The target was an LLM class flavin-dependent oxidoreductase from a Deltaproteobacteria bacterium.

Target sequence: MRFGTFSYNQARPWVAERQAFEELLAQIELTERLGFDDAWFAEHHHSDYGMLASPNLIIAALALRTKRLRFGNLVNVVPLHDPMRLAEECAMLDILTGGRLNVGLGRGVPRDDLKHGLDRDTAQARFEEGMEILHRAWCEETFSYSGKVWQYVDIICRPRPLQRPHPPIYYGATSPESPAMVARRGWNLALSRQPLANCARAIAAYRAERAALGNPRGGGDAIMVRDVYVADTDEQAWEEAAPQITRFWQLATDNVWRGESVSTDDLPRFTERFAYFPGGLTLKRLDEWGTSLVGSPETVIKKARQMIEMARPDCLVGMCSFGGLSHEQIMHSIELFGTRVMPALQREYAAMANPM

Starting minibinder sequence: MFEELAQRFIGINLEDLEKMKELKEMLEEELAKVKKEYAENLGDFDEELQLSYERSMIRRMIQILEAGIRKEEAKRA

Structure prediction before any mutation:
């Protein structure tokens, strides 16, 4: 069982931005010292929801300050990038990290499309063409491309990634069809803040499709993100986390789920999303649905074990920094997770790590 | 009321102009009610979160209905 972190670097108005970035770097360096496997970073724009406009710049800052930690951009919002620039940037990151890069790809949200002057069809075309161009840029010596939205003549990706044929690709899956598509593409599966039962079904579907394809080389990794807050007691953990989980989910519902330009084609997506949270969204229900790990070390171990047994992810990725949590609270939560929670779970699942 | 309106929305015929307009009006009334209740329940994190979720989902339903209404009205022009 592998463990990682996921960071948005959400804005806190009472903390200077330079200080917030310094705190982020210290938090990630602590995770390496504690034996975490991965650090993942989200790309967000135009709000306090996350200040990492380029996760790749944070990865670059950490590449020379770390030795073992793997880094992931989860995700590059493909429609917002020139795909050749992105391919070159990821290749440089792979070299700078010494082959410790994972590349996350995703569609992004309609709100950002509109702010960047993109209608839905154009953003979708940028996404589809961008993913193809990235792959060809890493795999082919030179190529030309003439699509609906991107045109290139005799382009070369230089430098080339250190990892062959390219860094592992992760896809942020949000629909029932995504797990099978991810398996067919030879990609790795990334699951966000969905209810645990939905994650379990998505991972099972992903693995079933891979088995039907003969379990090809490439892909096969499934990561699952949960909100995490560990304190000395359950009471302290909930007292400190409740207002901040509330703010985190409010920001998500106000910024991610509310579209400013919508069509009748959004009815199925609304129906699917509504079905995730039957009866609505409360902290109690979020806890019961296994979207978060909040408590004392003992409680978090118990809940994490249940999540691992049900969903069977390859990596449990903790969102340890959210809302208005202080640096000290974040560092203490990471310390307790790394010193109390991880060792207990690693011992329990060590025999499963090499079943052959 | 929120769940009842959401279920009507999920089953909506996006070619039925009268039903879409009727549901949109009901949702606008519910949105005003939810906004008032949200302001009255700040600090009760379960209620605050539930009401902010309802607010966001109602806004989304209204936006989709508005798109459907525009599409049907364009057909009849």
């Amino acid at each position: 069982m592998r463990f990682g972190t996921f960071s948005y670097n959400q804005a806190r108005p009472w903390v200077a931005e330079r200080q917030a970035f310094e705190e982020l770097l210290a938090q990630i360096e602590l995770t390496e010292r504690l034996g975490f496997d991965d650090a993942w970073f989200a790309e967000h724009h135009h709000s306090d929801y996350g200040m990492l406009a380029s996760p790749n710049l944070i990865i670059a800052a950490l590449a020379l300050r770390t030795k073992r930690l793997r880094f992931g951009n989860l995700v590059n919002v493909v429609p917002l990038h020139d795909p050749m620039r992105l391919a070159e940037e990821c290749a440089m990151l792979d070299i700078l990290t010494g082959g410790r890069l994972n590349v996350g790809l995703g569609r992004g949200v309609p709100r950002d499309d509109l702010k960047h002057g993109l209608d839905r069809d154009t953003a979708q075309a940028r996404f589809e063409e961008g993913m193809e161009i990235l792959h060809r840029a890493w795999c082919e010596e030179t190529f030309s491309y003439s699509g609906k939205v991107w045109q290139y003549v005799d382009i070369i990706c230089r430098p080339r990634p250190l990892q062959r044929p390219h860094p592992p690709i992760y896809y942020g899956a949000t629909s029932p069809e995504s797990p099978a598509m991810v398996a067919r593409r030879g990609w790795n599966l990334a699951l966000s803040r969905q209810p645990l039962a939905n994650c379990a079904r998505a991972i099972a579907a992903y693995r079933a499709e891979r088995a039907a394809l003969g379990n090809p080389r490439g892909g096969g990794d499934a990561i699952m993100v949960r909100d995490v807050y560990v304190a000395d007691t359950d009471e302290q953990a909930w007292e400190e986390a409740a207002p901040q989980i509330t703010r985190f989910w409010q920001l998500a519902t106000d910024n991610v789920w509310r579209g400013e330009s919508v069509s009748t084609d959004d009815l199925p997506r609304f129906t699917e999303r509504f079905a995730y949270f039957p009866g609505g969204l409360t902290l109690k229900r979020l806890d019961e649905w296994g979207t978060s790990l909040v408590g004392s070390p003992e409680t978090v171990i118990k809940k994490a074990r249940q999540m691992i047994e049900m969903a069977r992810p390859d990596c449990l990725v903790g969102m340890c920094s959210f809302g208005g949590l202080s640096h000290e609270q974040i560092m203490h939560s990471i310390e307790l997770f790394g010193t109390r929670v991880m060792p207990a779970l690693q011992r329990e699942y060590a025999a499963m790590a090499n079943p052959m | 009321m929120f769940e009842e309106l959401a279920q009507r929305f999920i089953g909506i015929n996006l070619e039925d102009l009268e039903k879409m307009k009727e549901l949109k009006e009901m949702l606008e009334e519910e949105l005003a009610k939810v906004k008032k209740e949200y302001a009255e329940n700040l600090g009760d994190f379960d209620e605050e979160l539930q009401l902010s979720y309802e607010r966001s989902m109602i806004r989304r339903m209204i936006q989709i209905l508005e798109a459907g209404i525009r599409k049907e009205e364009a057909k009849r022009a």

All structures and binding effects described here were inferred by computation, and none was observed experimentally.

## Variant F9E/Q50L

There was reason to expect that F9E/Q50L made binding much weaker. Binder Phe9 had rested against target Leu267 and Phe270, while Gln50 had hydrogen-bonded to the backbone of target Leu281. The variant could not be placed reliably on the target. A charge beside hydrophobic residues and the loss of a polar side chain were both plausible, but inseparable, causes.

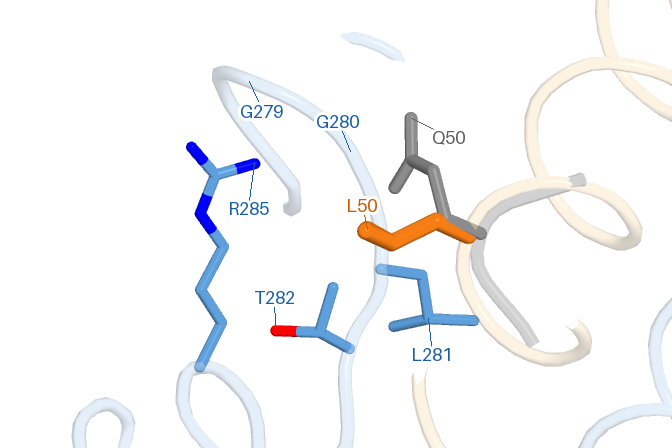
Q50L laid onto the parent's pose near target Gly280, Leu281 and Thr282, with the old side chain gray, the new one orange and target residues blue. Each close-up shows one of several predicted models, with close polar atoms joined by dashes; the discussion ignores those that don't recur across predictions.

## Variant F9L/I10P

Weaker binding was computed for F9L/I10P. In the binder's first helix, Leu9 preserved the contacts with target Leu267 and Phe270. Pro10, however, touched only target Thr271, whereas Ile10 had also reached Phe270 and Phe274. Proline can also distort a helix, making it the likelier cause, although neither edit was tested alone.

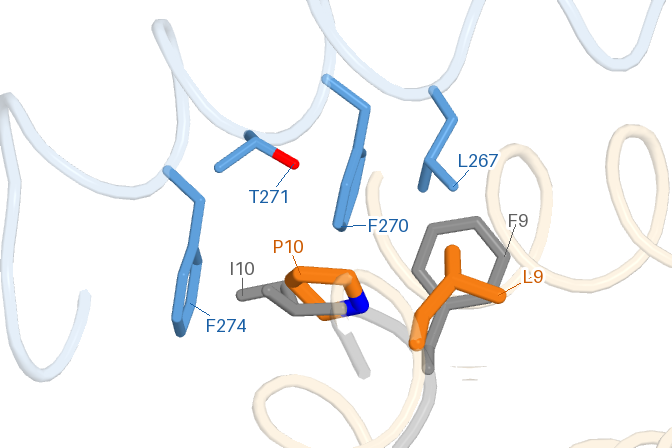
F9L/I10P with target Leu267, Phe270, Thr271 and Phe274.

## Variant F45Y

Given F45Y, binding was expected to be essentially unaltered. Either ring, on the binder's third helix, lay against target Ala242, Pro243 and Thr246. The added hydroxyl found no hydrogen-bond partner on the target, and the parent sequence was retained.

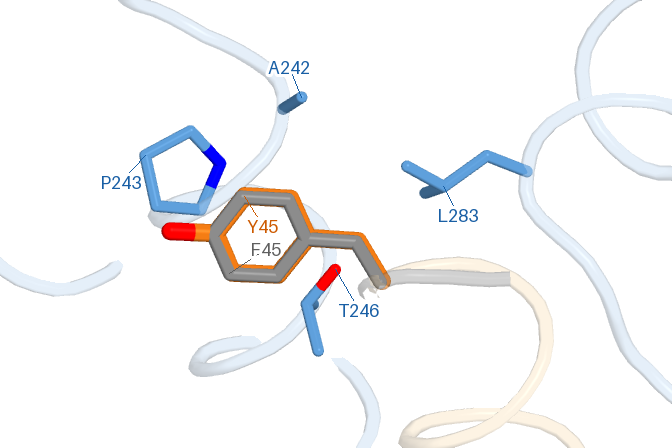
F45Y with target Ala242, Pro243 and Thr246.

## Variant S52Q/M61Y

Introduced into the parent sequence, S52Q/M61Y produced a large predicted loss in binding. Binder Ser52 had contacted target Gln250, and Met61 had contacted target Phe270. Both replacements were bulkier and might have crowded the interface, but no dependable pose emerged to show whether either did.

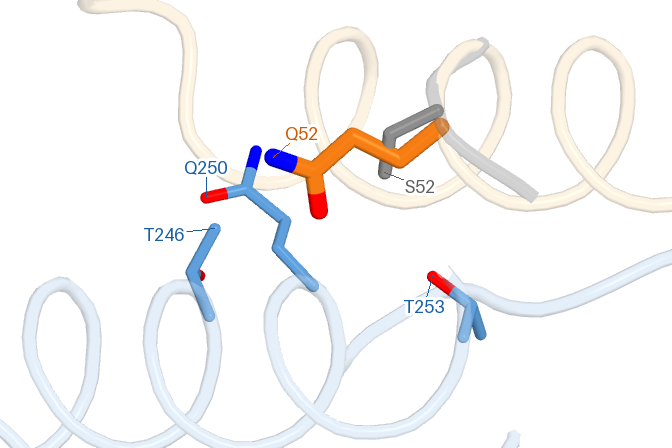
S52Q laid onto the parent's pose near target Thr246, Gln250 and Thr253.

## Variant E48D/S56N

The E48D/S56N variant showed a loss of predicted affinity. Binder Glu48 had only grazed the target, whereas Asp48 hydrogen-bonded to target Gln250. Asn56 kept the serine's hydrogen bond to target Asp254 and added one to Thr253. These gains did not explain the outcome, though the low helix propensity of aspartate and asparagine might have contributed.

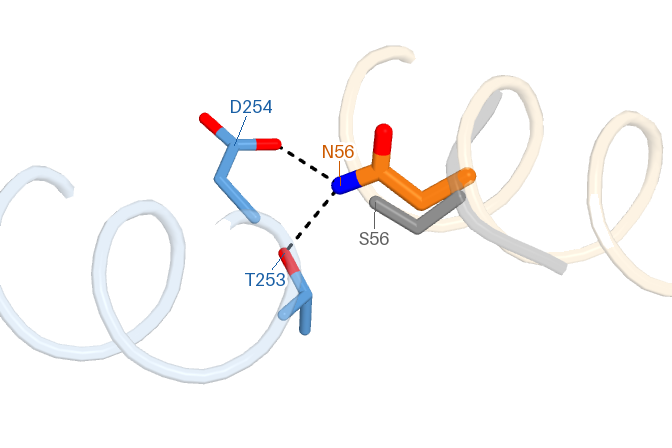
S56N with target Thr253 and Asp254.

## Variant F2N

According to the prediction, F2N bound less well than the parent sequence. Binder Phe2 had lain against target Phe274, but the small, polar asparagine made no lasting contact. Among other shifts, binder Ile10 lost target Phe270 and Ser56 lost its hydrogen bond to target Asp254. The aromatic pairing appeared to help seat the first helix.

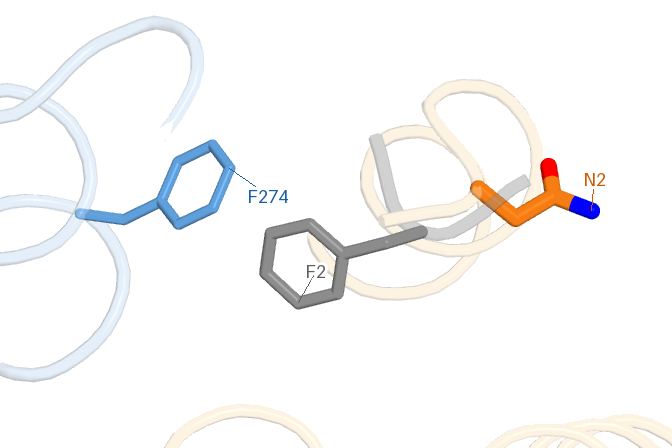
F2N with target Phe274.

## Variant R60F/Q63R

There was reason to expect that R60F/Q63R strengthened binding. Binder Arg60 had lain against target Trp257, Val262 and Phe270 and formed a salt bridge with Asp266. Phe60 gave up the bridge but touched all four residues, while Arg63 contacted target Val262 as the glutamine had. A ring probably suited this largely hydrophobic site better than a charge, although the edits were not separated. This variant became the parent sequence.

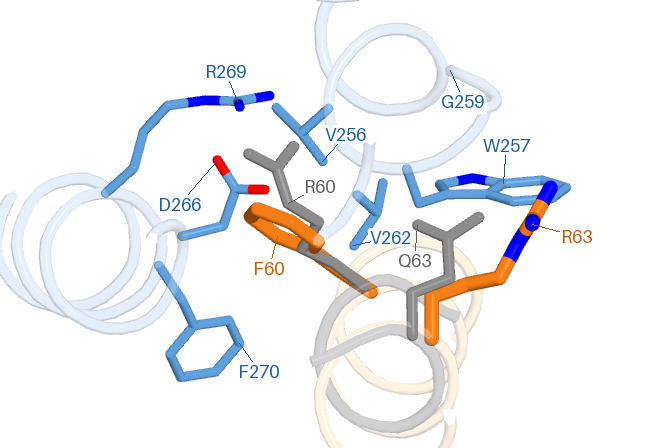
R60F/Q63R with target Trp257, Val262, Asp266 and Phe270.

## Variant I10F

Much weaker binding was computed for I10F. Binder Phe10 kept the isoleucine's contacts with target Phe270, Thr271 and Phe274 and added Leu267. Elsewhere, binder Ile64 lost target Asp266, and Gln50 shifted along its target loop. The rigid ring might have fitted poorly enough to displace the binder, but the contacts alone did not account for so large a penalty.

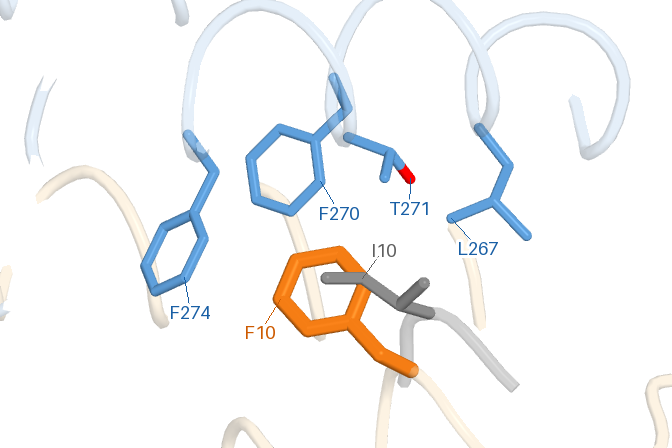
I10F with target Leu267, Phe270, Thr271 and Phe274.

## Variant M57V

With M57V, binding was expected to diminish. From the third helix, binder Met57 had reached target Phe270, Arg273 and Phe274. Valine kept Phe270 and met Trp257 but lost the other two, and binder Tyr38 lost its hydrogen bond to target Gln250. New hydrogen bonds to the target backbone elsewhere did not compensate, suggesting that methionine's reach mattered.

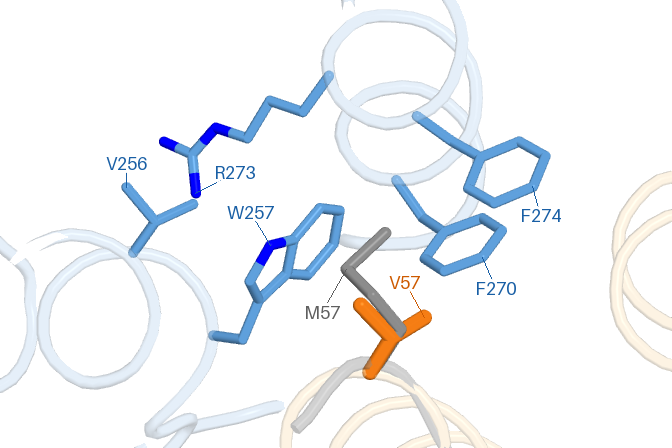
M57V with target Trp257, Phe270, Arg273 and Phe274.

## Variant E3L/L14P

In the parent sequence, E3L/L14P produced a large predicted loss in binding. Binder Leu3 exchanged the glutamate's hydrogen bond to the backbone of target Gly279 for contacts with Gly279 and Phe274. In the loop after the first helix, Pro14 kept target Thr264 but lost the leucine's contact with Leu267. Binder Ile10, Arg63 and Ala67 also lost contacts, a spreading disturbance attributable to neither edit alone.

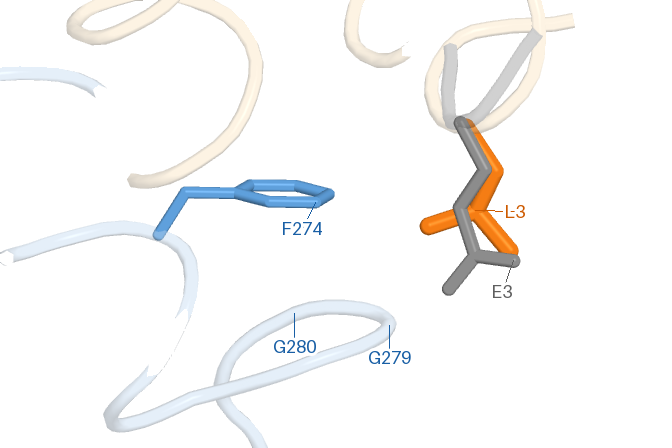
E3L with target Phe274, Gly279 and Gly280.

## Variant R63M

The R63M variant was roughly level with the parent sequence in predicted affinity. Binder Met63 leaned on target Val262 as the arginine had, suggesting that the aliphatic stem served this contact and the charge was dispensable. Arg63 was retained.

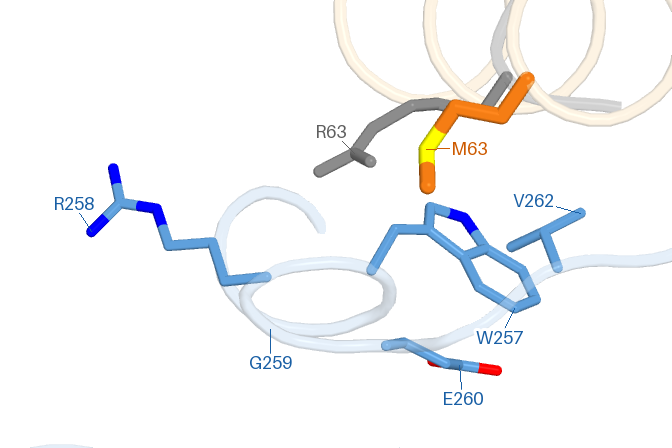
R63M with target Arg258, Gly259 and Val262.

## Variant L49I

L49I was predicted to bind less well than the parent sequence. On the third helix, binder Leu49 had nestled against target Trp249, Leu281, Thr282 and Leu283. Isoleucine kept both leucines and gained Thr246, but lost Trp249 and Thr282. Since the two side chains are isomers, the site appeared sensitive to the position of the branch.

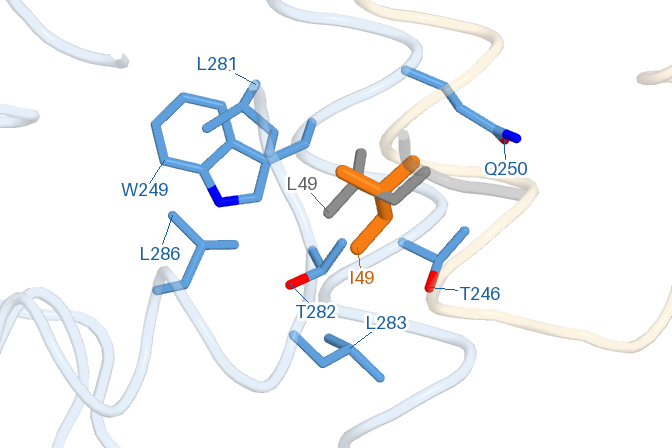
L49I with target Thr246, Trp249, Leu281, Thr282 and Leu283.

## Variant M57S

There was reason to expect that M57S weakened binding. Binder Ser57 only brushed target Trp257 and Phe270, leaving the methionine's contacts with Arg273 and Phe274 unmade. Hydrophobic valine had also fallen short, so insufficient length was the simplest explanation for both.

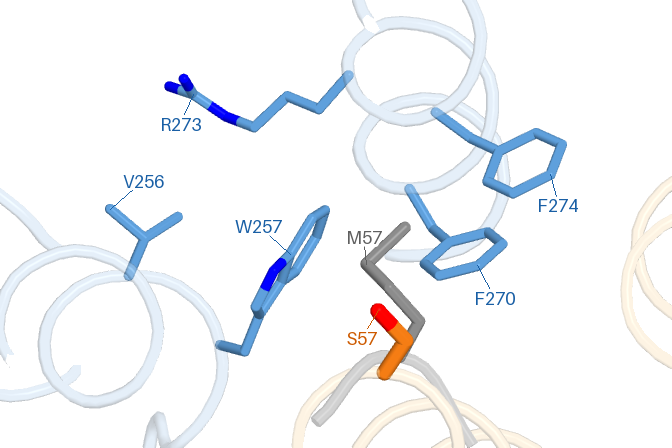
M57S with target Trp257, Phe270, Arg273 and Phe274.

## Variant F45Q/M57V

Weaker binding was computed for F45Q/M57V. Binder Gln45 kept the ring's contacts with target Ala242 and Pro243 and hydrogen-bonded to Thr246, while Val57 again missed target Arg273 and Phe274. M57V alone had already been unfavorable, so the glutamine evidently did not rescue it, and its own effect remained uncertain.

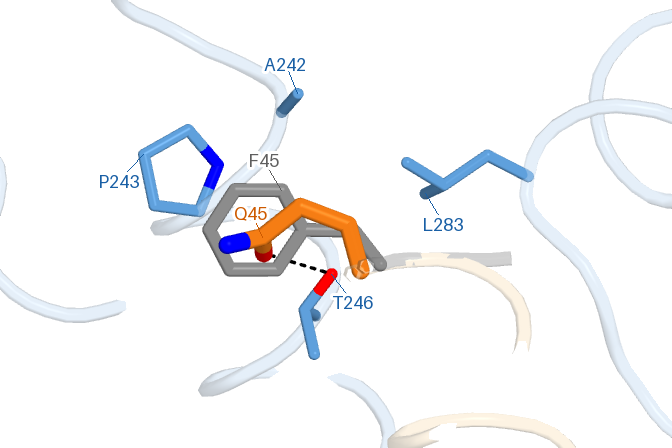
F45Q with target Ala242, Pro243 and Thr246.

## Variant I10A

Given I10A, binding was expected to be greatly diminished. Binder Ala10 scarcely reached target Thr271 and lost Phe270 and Phe274 altogether. Together with the result for phenylalanine, this suggested that the site needed a closely fitting side chain, neither much smaller nor much larger than isoleucine.

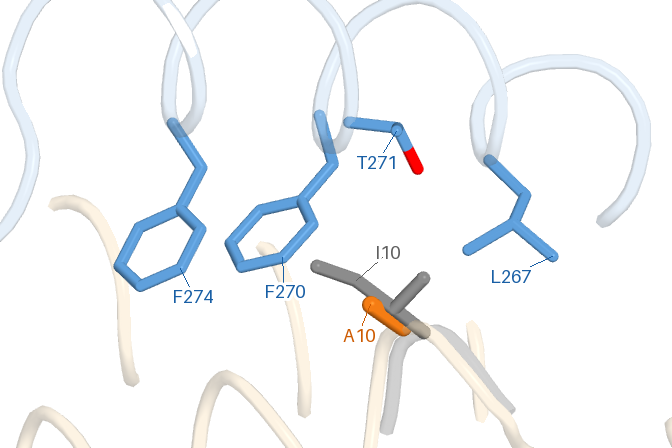
I10A with target Phe270, Thr271 and Phe274.

## Variant F60W

Introduced into the parent sequence, F60W produced a predicted gain in binding. Binder Trp60 retained the phenylalanine's contacts with target Trp257, Val262, Asp266 and Phe270 and extended to Arg269 and Arg273. The broader indole probably covered more of the site and could lie favorably against the arginine side chains. This variant became the parent sequence.

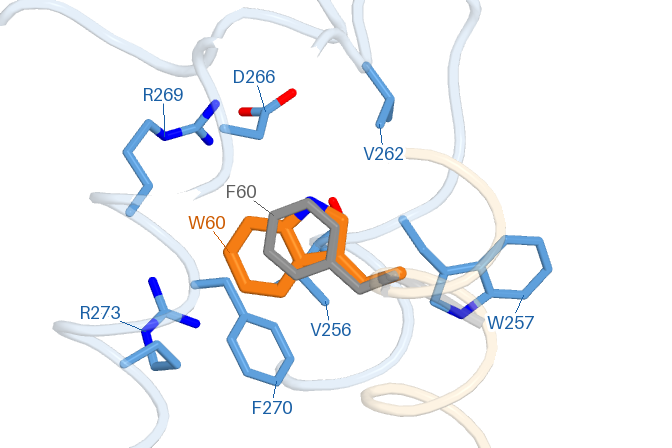
F60W with target Trp257, Val262, Asp266, Arg269, Phe270 and Arg273.

## Variant F9M/R63Q

The F9M/R63Q variant showed about the same predicted affinity as the parent sequence. Binder Met9 preserved the contacts with target Leu267 and Phe270. Gln63 still touched target Val262 and replaced the arginine's hydrogen bond to the Gly259 backbone with one to Arg258. Both positions seemed tolerant, although opposing effects could have cancelled. Neither edit was kept.

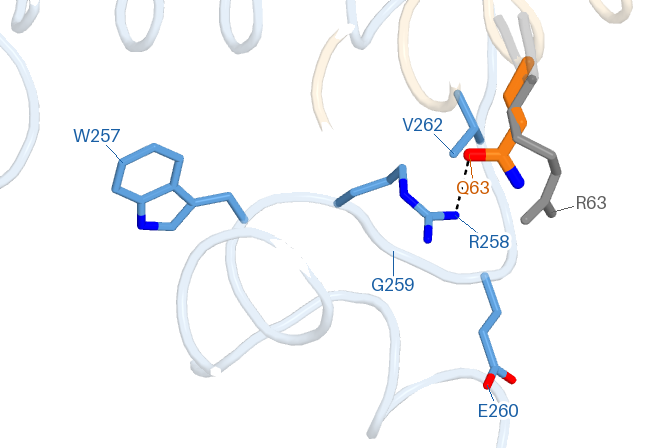
R63Q with target Arg258, Gly259 and Val262.

## The resulting design

The best design differed from the start by R60W/Q63R. It was predicted to bind far better, with a confidently modelled interface.

Final sequence: MFEELAQRFIGINLEDLEKMKELKEMLEEELAKVKKEYAENLGDFDEELQLSYERSMIRWMIRILEAGIRKEEAKRA

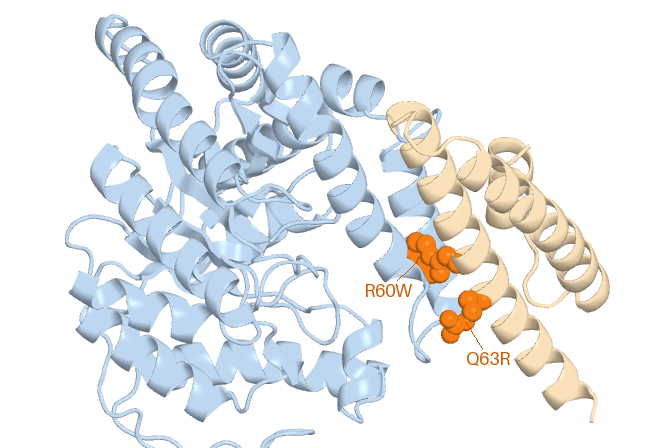
The final complex, with the target pale blue, the binder pale orange and the side chains changed by R60W/Q63R as orange spheres.

The predictions favored hydrophobic coverage of the target surface around Trp257, Phe270 and Phe274. Binder position 60 did best with a large aromatic side chain, tryptophan, even without the original salt bridge. Position 10 favored isoleucine, position 57 a long methionine, and position 2 phenylalanine over asparagine. Farther along the interface, position 49 favored leucine against target Trp249 and Leu281, beside the hydrogen bonds from binder Gln50 to the target backbone.

Position 45 accepted either phenylalanine or tyrosine, position 63 appeared to accept several long side chains, and position 9 seemed to allow methionine. The predictions argued against shortening the side chains at positions 2, 10 and 57, enlarging Ile10, or moving the branch of Leu49. Paired edits also cautioned, less conclusively, against proline at 10 or 14, a charge at 9, and extra bulk at 52 or 61. Additional contacts or hydrogen bonds did not by themselves ensure stronger predicted binding.